Target, a DUF3324 domain-containing protein from Enterococcus: MKAILIRNSEKESSPNLKLKKAYADQSDGRNVIKANLQNPNASYMFGLTTSVEIYKKETKEPYLSIKKEKIDVAPNTNFDLLVPLEGKKLAPGHYQAVVKGAWKEKRWNLHTDFEITDDASGPIE

Starting binder, a 115-residue nanobody (VHH): QLQLVESGGGLVQAGGSMRLSCAASRNIDFDEVGWHRQAPGKQRELVAKILFSVTDYADSVKGRFTISRDNTKNTVYLQMNSLKVEDTAVYYCAAETSPTYELYWGQGTQVTVSS

Predicted complex (target, then binder):
Amino acid sequence: MKAILIRNSEKESSPNLKLKKAYADQSDGRNVIKANLQNPNASYMFGLTTSVEIYKKETKEPYLSIKKEKIDVAPNTNFDLLVPLEGKKLAPGHYQAVVKGAWKEKRWNLHTDFEITDDASGPIE
Amino acid sequence: QLQLVESGGGLVQAGGSMRLSCAASRNIDFDEVGWHRQAPGKQRELVAKILFSVTDYADSVKGRFTISRDNTKNTVYLQMNSLKVEDTAVYYCAAETSPTYELYWGQGTQVTVSS
């Protein structure tokens, strides 16, 4: 197949949103789960509404959830959404993070798997 | 499991208004919910969708239809104004759930717009 030069000027690419990873961490002496999101585009995204839902992977049992409204996302950046444990223990196991986003007519429904181990020292992919 | 039950359909004159309701059997705060419609002999088409408080509409209904939600009642609404004969269809509520990404449908409610 021959390569075709499709666009050299057009379109404005729509803002993307990517879910890079999720992991357990400690912040200010408290256990949290972080979902790392990236805006890889050169444009701002103002007023993003997003949610993070954490499920146990094998059982699909809901574990934690949070919603964040009206987030402003800078160009070419990444950021963490923090999911508080709300008094729950940081149980070892396999988990899935589901991140949904809404901005204007754009929608994202992203997911990634991660593992929590007994080691309290670092994030797990 | 998610069950969705539509209500509010019926017969209405062109230019009139009607409000559809979609009652969910559980909390749907984090689920995207949409209204779809299927006219006789046509493919089912998305009419409006809502995730959180963020809405989007098909071009054919913009300015005439409004989707909204009341999370305390696990219910999503479609307010239809300035109805046209072309809006005649069975209207279905659908929700996309996590973590399995399953799409759940209601049974549908008939809307008939007469001239």

The site lies mostly on the target's β-strands. Small residues (Thr49, Thr50, Ser51, Gly101, Ala102) sit among charged ones (Glu53, Lys67, Glu69, Lys100, Arg107), and the site extends to Tyr55, Val98 and the loop residue Lys60. Numbering runs sequentially along each chain and follows no antibody scheme.

In the starting binder, Phe30 of CDR1 rests against the target around Ser51, Glu53 and Lys67. CDR2 brings Leu51, Phe52 and Val54 onto the target's small residues and Arg107. In CDR3, Ser98 hydrogen-bonds to target Lys100 and, with Pro99, leans on target Tyr55.

All structures and outcomes here come from computation, not from bench measurements. Each mutant is made from, and compared with, the best design so far, called the template.

Checked in silico, F52A+V54I looks like a large downgrade. In the template, binder Phe52 covers target Thr49, Thr50, Ser51, Lys67 and Ala102, while Val54 touches target Ala102 and Arg107. The mutant has no reliable placement. Losing the ring probably leaves that patch uncovered, though the two mutations cannot be separated.

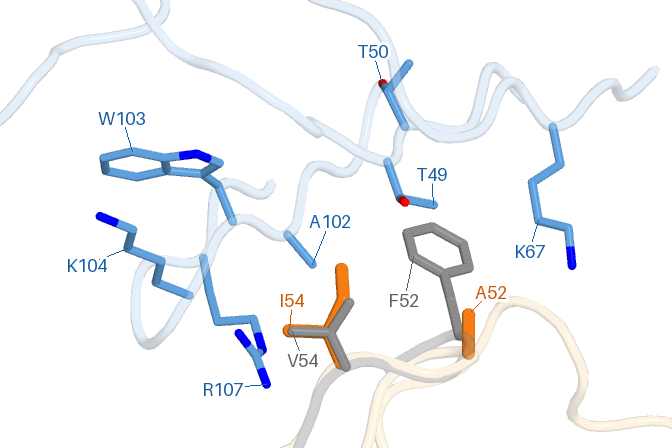
F52A+V54I laid onto the template's pose near target Thr49, Ala102 and Arg107, with old side chains gray, new ones orange and target residues blue. The close-ups each come from a single predicted structure, whose polar contacts are dashed; the discussion ignores those that don't recur across predictions.

As a result of K49H+F52L+T55F+P99W, predicted affinity is lost. Binder His49 removes a positive charge beside target Arg107, Phe55 only grazes that arginine, and Trp99 adds contact with target Lys57 and Gln96. However, Leu52 no longer reaches target Ala102, the binder shifts, and its Val54 loses a backbone hydrogen bond to target Arg107. The loosening of CDR2 may outweigh the gains.

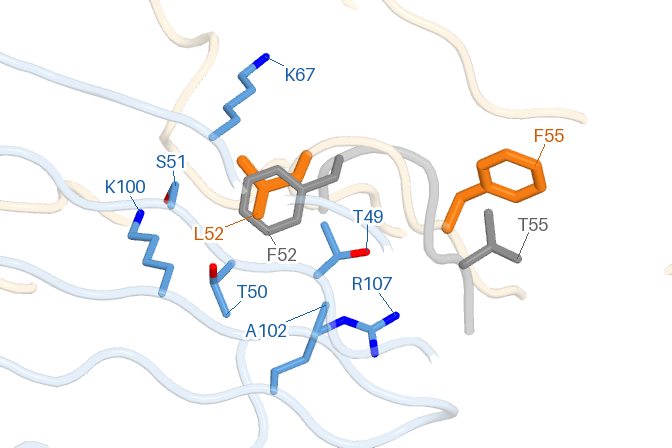
F52L+T55F with target Thr49, Ser51, Ala102 and Arg107.

Bottom line on F30Y+D56K: much poorer predicted binding. The template's Phe30 lies across target Ser51, Glu53 and Ser65 to Lys67, and its Asp56 touches target Glu105. The mutant cannot be placed with confidence. The added hydroxyl may fit badly, or the lysine may be repelled by target Arg107.

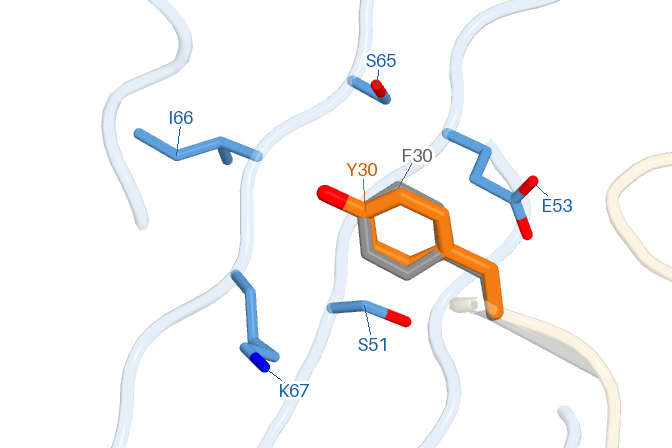
F30Y laid onto the template's pose, with target Ser51, Glu53 and Lys67.

The F30V+S53D mutant's affinity is estimated to be close to the template's. Binder Val30 keeps target Ser51, Glu53 and the backbone hydrogen bond to Lys100, but gives up Ser65 to Lys67. Binder Asp53, like the serine before it, has no lasting partner. The pose shifts and binder Phe52 picks up target Lys100 and Gly101, which may offset the loss. Neither mutation is kept.

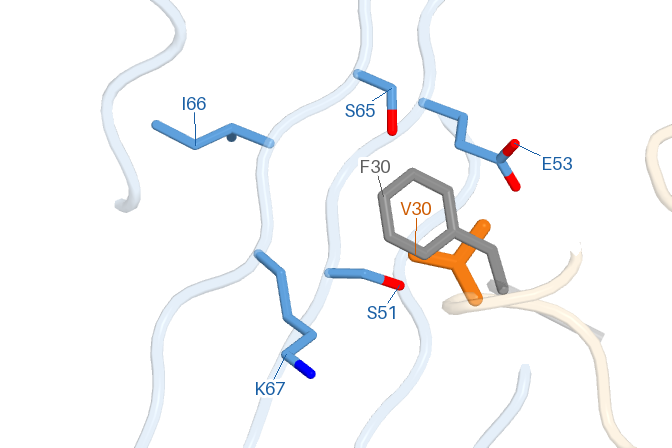
F30V with target Ser51, Glu53, Ser65, Ile66 and Lys67.

Checked in silico, L51F+S98L looks like a major step down. In the template, Leu51 fits against target Lys100, Ala102 and Arg107, and Ser98 hydrogen-bonds to that same lysine. No dependable pose emerges for the mutant. Both replacements add bulk, and a leucine side chain cannot hydrogen-bond, so either could be responsible.

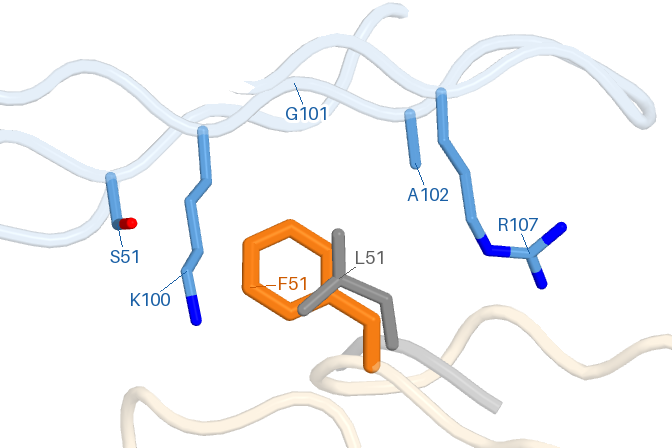
L51F with target Lys100, Ala102 and Arg107.

With L51Y+S98R, much of the predicted affinity is lost. The same two binder positions grow, and again the pose is uncertain. Tyrosine may crowd the space that leucine fills, while arginine would put a positive charge beside target Lys100 in place of a small hydrogen-bond partner.

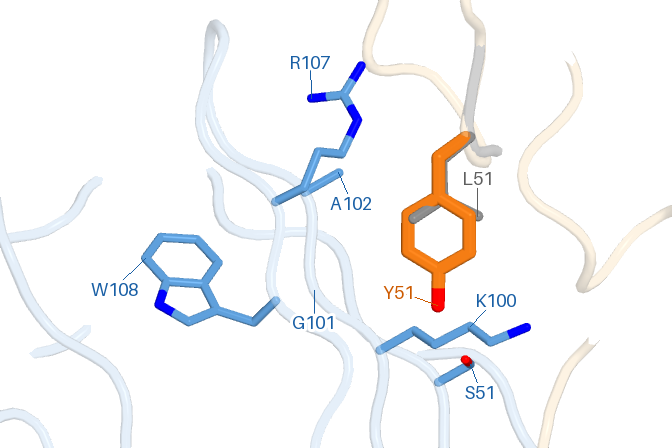
L51Y laid onto the template's pose, with target Lys100, Ala102 and Arg107.

Bottom line on D29E+D56L: improved predicted binding. Binder Asp29 has no stable contact, whereas glutamate, one carbon longer, forms a salt bridge with target Lys67. Leu56 keeps the contact with target Glu105 and also lies against Arg107. Binder Lys49 and Glu32 stop pressing on that arginine, and Phe52 spreads onto target Lys100 and Gly101. Either mutation could contribute, and both enter the template.

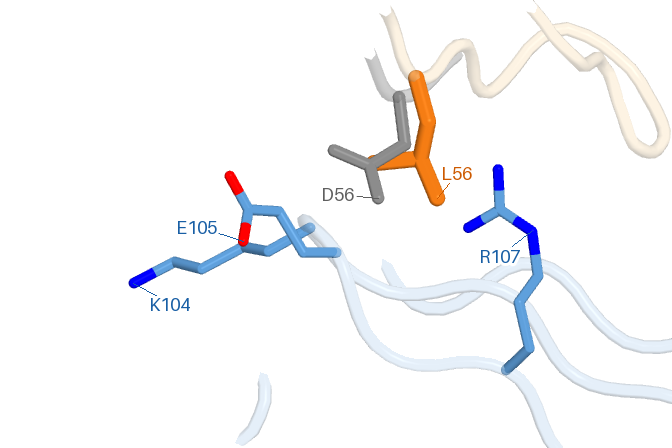
D56L with target Lys104, Glu105 and Arg107.

The T55P+Y101G mutant's affinity is estimated to be higher than the template's. Binder Pro55 only brushes target Arg107, as threonine does, and Gly101 gives up the tyrosine's contacts with target Asn109 and His111. Binder Lys62 gains a salt bridge to target Glu105 and Ser98 a hydrogen bond to target Glu53, while Asp31 loses its bridge to target Lys100. These exchanges do not clearly explain the gain, though proline may stiffen CDR2. Both mutations are carried forward.

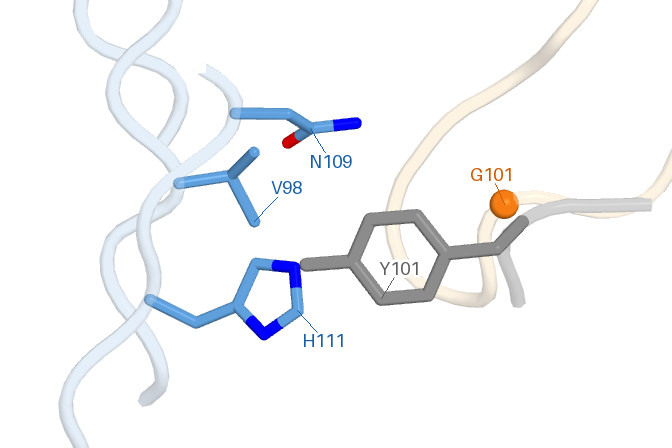
Y101G with target Val98, Asn109 and His111.

Checked in silico, F30Y+V54G+S98P+P99R looks like a severe downgrade, with no trustworthy pose. Glycine removes the side chain lying on target Ala102, and proline removes the hydroxyl from a serine bonded to target Glu53 and Lys100. Binder Arg99 would bring positive charge near target Lys60, and Tyr30 adds a hydroxyl to a well-packed ring. Any of these could matter.

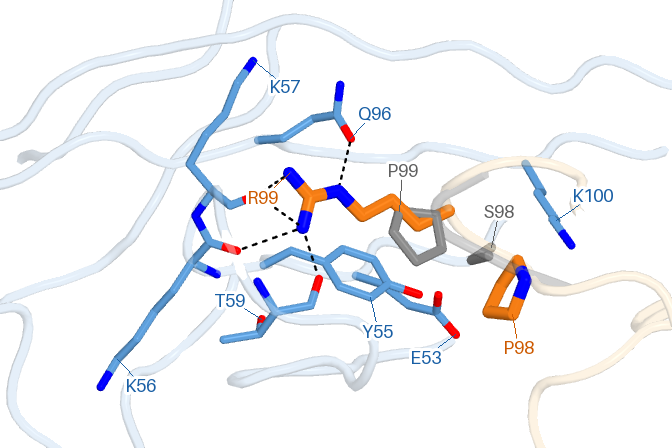
S98P+P99R with target Glu53, Tyr55, Gln96 and Lys100.

As a result of F30L+S53D+V54M+L56D, predicted affinity is gained. Binder Leu30 releases target Ser65 and Ile66 but holds Ser51, Glu53 and Lys67. Met54 preserves valine's contact with target Ala102 and its backbone hydrogen bond to Arg107. The restored binder Asp56 now forms a salt bridge with that arginine, and Pro55 adds a backbone hydrogen bond to it. This firmer hold plausibly outweighs the salt bridges lost by binder Glu32 and Lys62, and the like charge that Asp53 places near target Glu69. The mutant becomes the template.

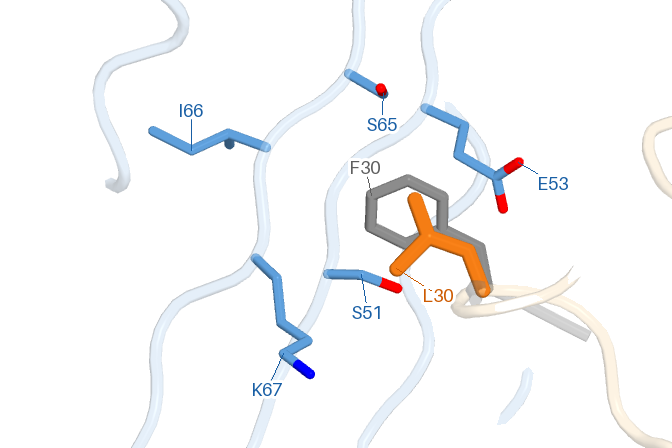
F30L with target Ser51, Glu53, Ser65, Ile66 and Lys67.

Bottom line on F52M+S98L: far poorer predicted binding, and no settled placement. The template's Phe52 spans target Thr49 to Ser51, Lys67 and Lys100 to Ala102, a surface that flexible methionine may cover less well than a flat ring. Binder Leu98 also cannot replace serine's hydrogen bond to target Lys100.

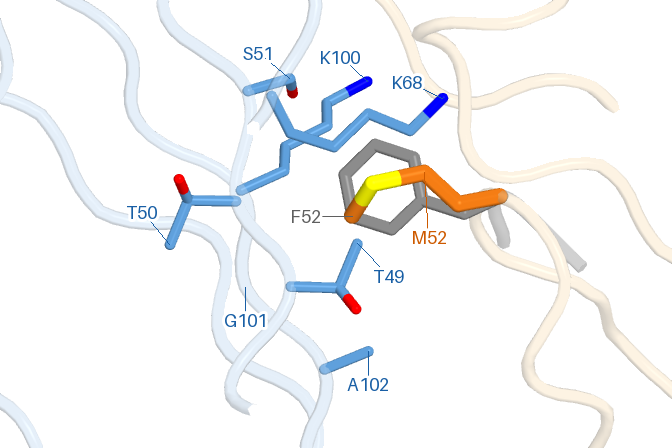
F52M with target Thr49, Ser51, Gly101 and Ala102.

The M54I+P55T mutant's affinity is estimated to be lower than the template's. Binder Ile54 keeps methionine's contacts and adds packing against target Arg107, but Thr55 merely skims that arginine, losing the backbone hydrogen bond made by proline. This suggests that backbone alignment here is worth more than extra side-chain contact.

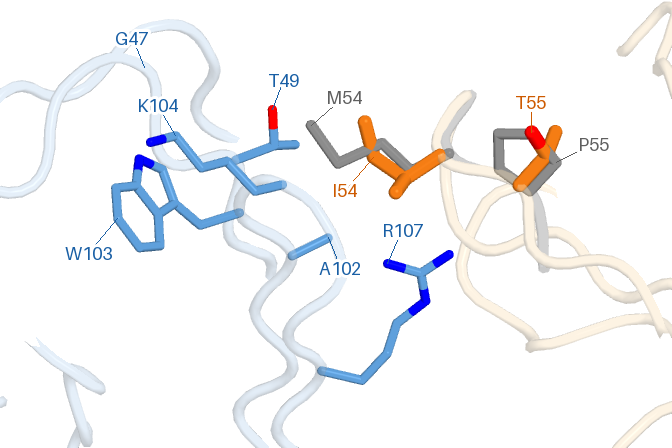
M54I+P55T with target Ala102, Trp103 and Arg107.

Checked in silico, L30R+L51E+M54E+S98E looks like a steep downgrade, and its pose is unresolved. Three nonpolar binder side chains that cover target Ser51, Lys100, Ala102 and their neighbors become charged, as does Ser98. Although the target offers opposite charges nearby, stripping water from so many charged groups probably costs more than pairing returns.

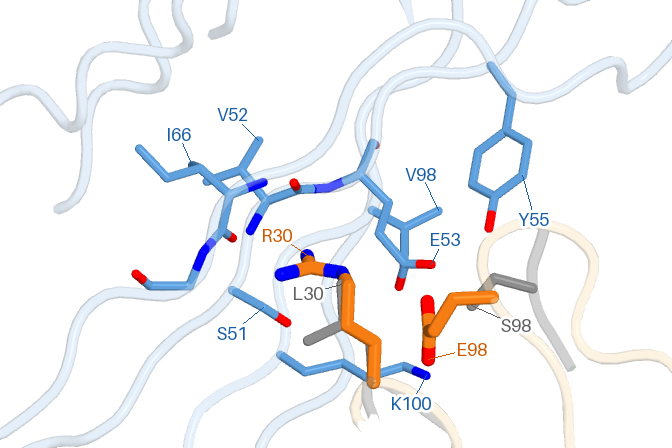
L30R+S98E laid onto the template's pose, with target Glu53, Tyr55, Lys67 and Lys100.

With F52E+S98F, a great deal of predicted affinity is lost. The binder adopts a different pose, in which Glu52 leaves the small-residue patch for target Val98. Binder Phe98 abandons serine's partners Tyr55 and Val98 on the target and takes over part of the vacated patch, including Thr49, Gly101 and Ala102. The swap hints that this surface attracts a nonpolar ring.

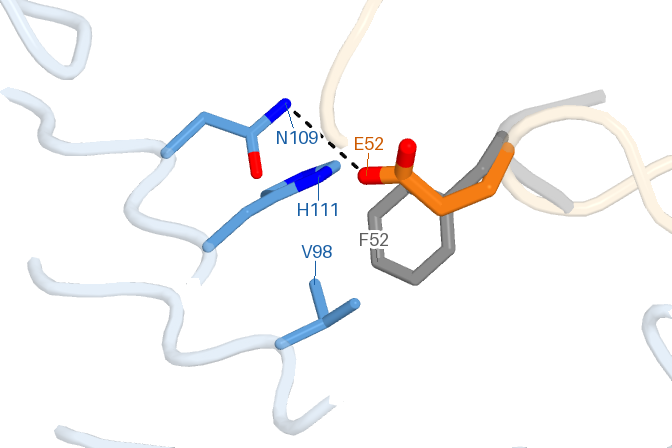
F52E with the template laid onto the new pose, near target Val98, Asn109 and His111.

Bottom line on F52Y+D56T: much poorer predicted binding. Binder Tyr52 keeps most of phenylalanine's packing and adds hydrogen bonds to target Ser51 and the backbone of Lys100. Thr56 trades aspartate's salt bridge with target Arg107 for a hydrogen bond, while binder Glu32 regains a bridge there. The contacts do not account for so large a drop.

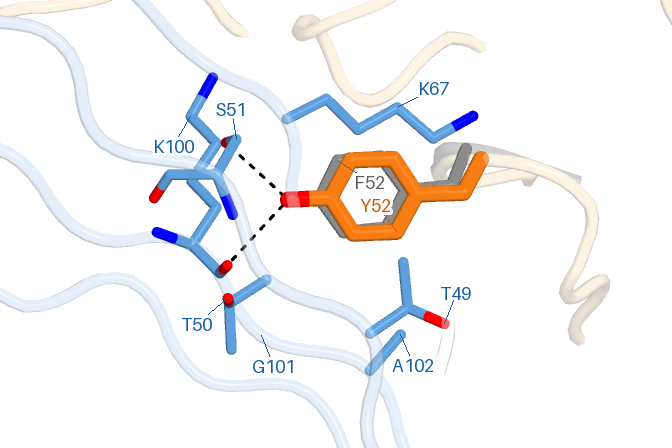
F52Y with target Thr49, Ser51, Lys100 and Ala102.

The D31G+F52Y mutant's affinity is estimated to be far below the template's. Gly31 removes a negative charge near target Glu53, binder Glu96 gains a salt bridge to target Lys100, and Tyr52 keeps all of phenylalanine's partners while making the same new hydrogen bonds. Again the contacts look favorable and leave the result unexplained. Tyrosine is the shared suspect, perhaps because its hydroxyl is costly to bury.

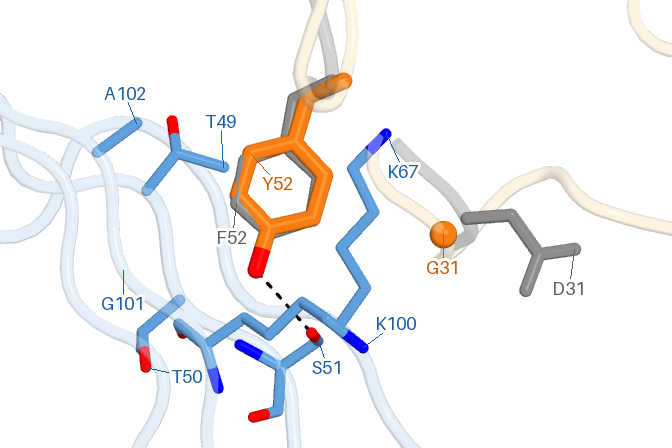
D31G+F52Y with target Ser51, Lys67, Lys100 and Gly101.

Checked in silico, P55D+S98L looks like a large downgrade, with no convincing pose. In the template, Pro55 makes a backbone hydrogen bond to target Arg107, and Ser98 nestles against target Tyr55 and Val98 while bonding to Lys100. Aspartate may relax the backbone shape that proline imposes, and leucine may be too large for serine's place.

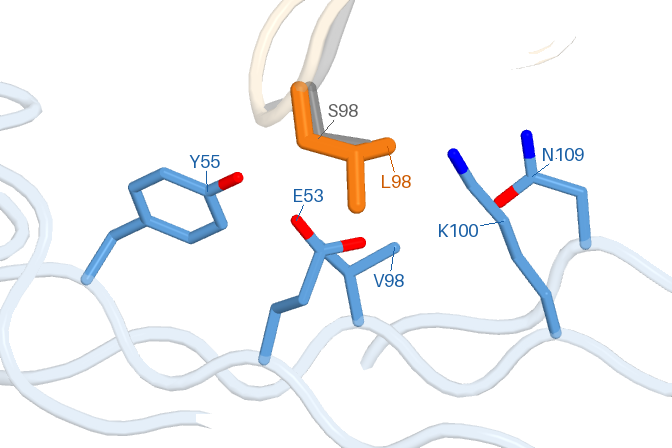
S98L laid onto the template's pose, with target Tyr55, Val98 and Lys100.

As a result of F52Y+P55W+S98D+P99L, predicted affinity falls sharply. The mutations alter the binder's ring on the small-residue patch, its proline beside target Arg107, and both its residues on target Tyr55. With no reliable structure for the mutant, the loss cannot be traced to any one of them.

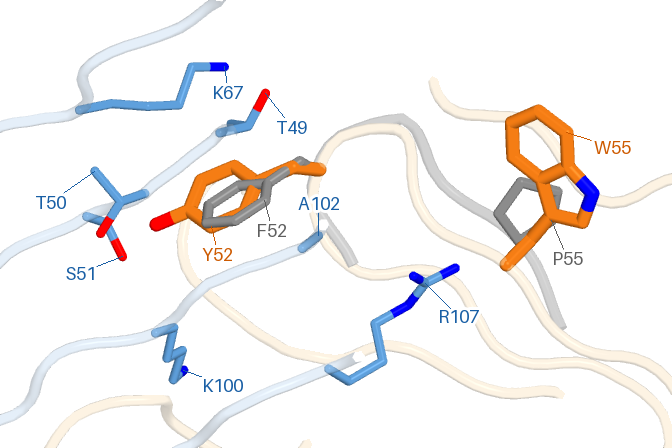
F52Y+P55W laid onto the template's pose, with target Ser51, Ala102 and Arg107.

Bottom line on L30T+M54W+P99Q+T100Y: far poorer predicted binding, and an uncertain pose. Threonine offers less nonpolar surface than leucine to target Ser51, Glu53 and Lys67, and tryptophan may overfill methionine's place at target Ala102. Binder Pro99 and Thr100, which both touch target Lys60, also grow, so the cause stays open.

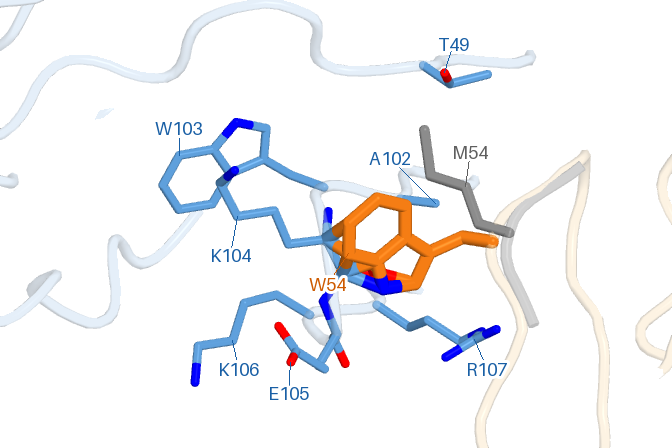
M54W with target Thr49, Ala102, Trp103 and Arg107.

The best design overall is the template established by F30L+S53D+V54M+L56D: QLQLVESGGGLVQAGGSMRLSCAASRNIELDEVGWHRQAPGKQRELVAKILFDMPDYADSVKGRFTISRDNTKNTVYLQMNSLKVEDTAVYYCAAETSPTGELYWGQGTQVTVSS

It differs from the start by D29E+F30L+S53D+V54M+T55P+Y101G, position 56 having returned to aspartate. It is predicted to bind far better than the starting nanobody, and its interface is modelled with confidence.

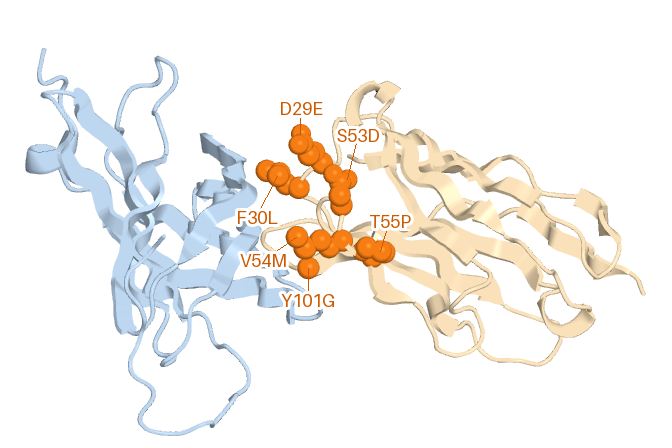
The whole final complex, with the target pale blue, the binder pale orange and side chains that differ from the start as orange spheres.

The predictions favor a nonpolar center with well-placed polar contacts around it, although every mutant combines mutations and each positional preference is therefore an inference. At the center, they favor binder Phe52 over the target's small residues, supported by Leu51 and medium-sized nonpolar side chains such as Leu30 and Met54. Target Arg107 is best held by backbone hydrogen bonds from binder positions 54 and 55, with proline at 55, and by a salt bridge from Asp56. Binder Glu29 has the reach to pair with target Lys67. In CDR3, small, polar Ser98 suits target Lys100 and Pro99 suits target Tyr55, whereas the ring at binder position 101 appears dispensable.

The predictions disfavor replacing binder Phe52, even with tyrosine, or Ser98, since every mutant that changes either fares worse. They also argue against aromatic rings at binder position 51, polar or charged side chains at 30, and new charges in the nonpolar center.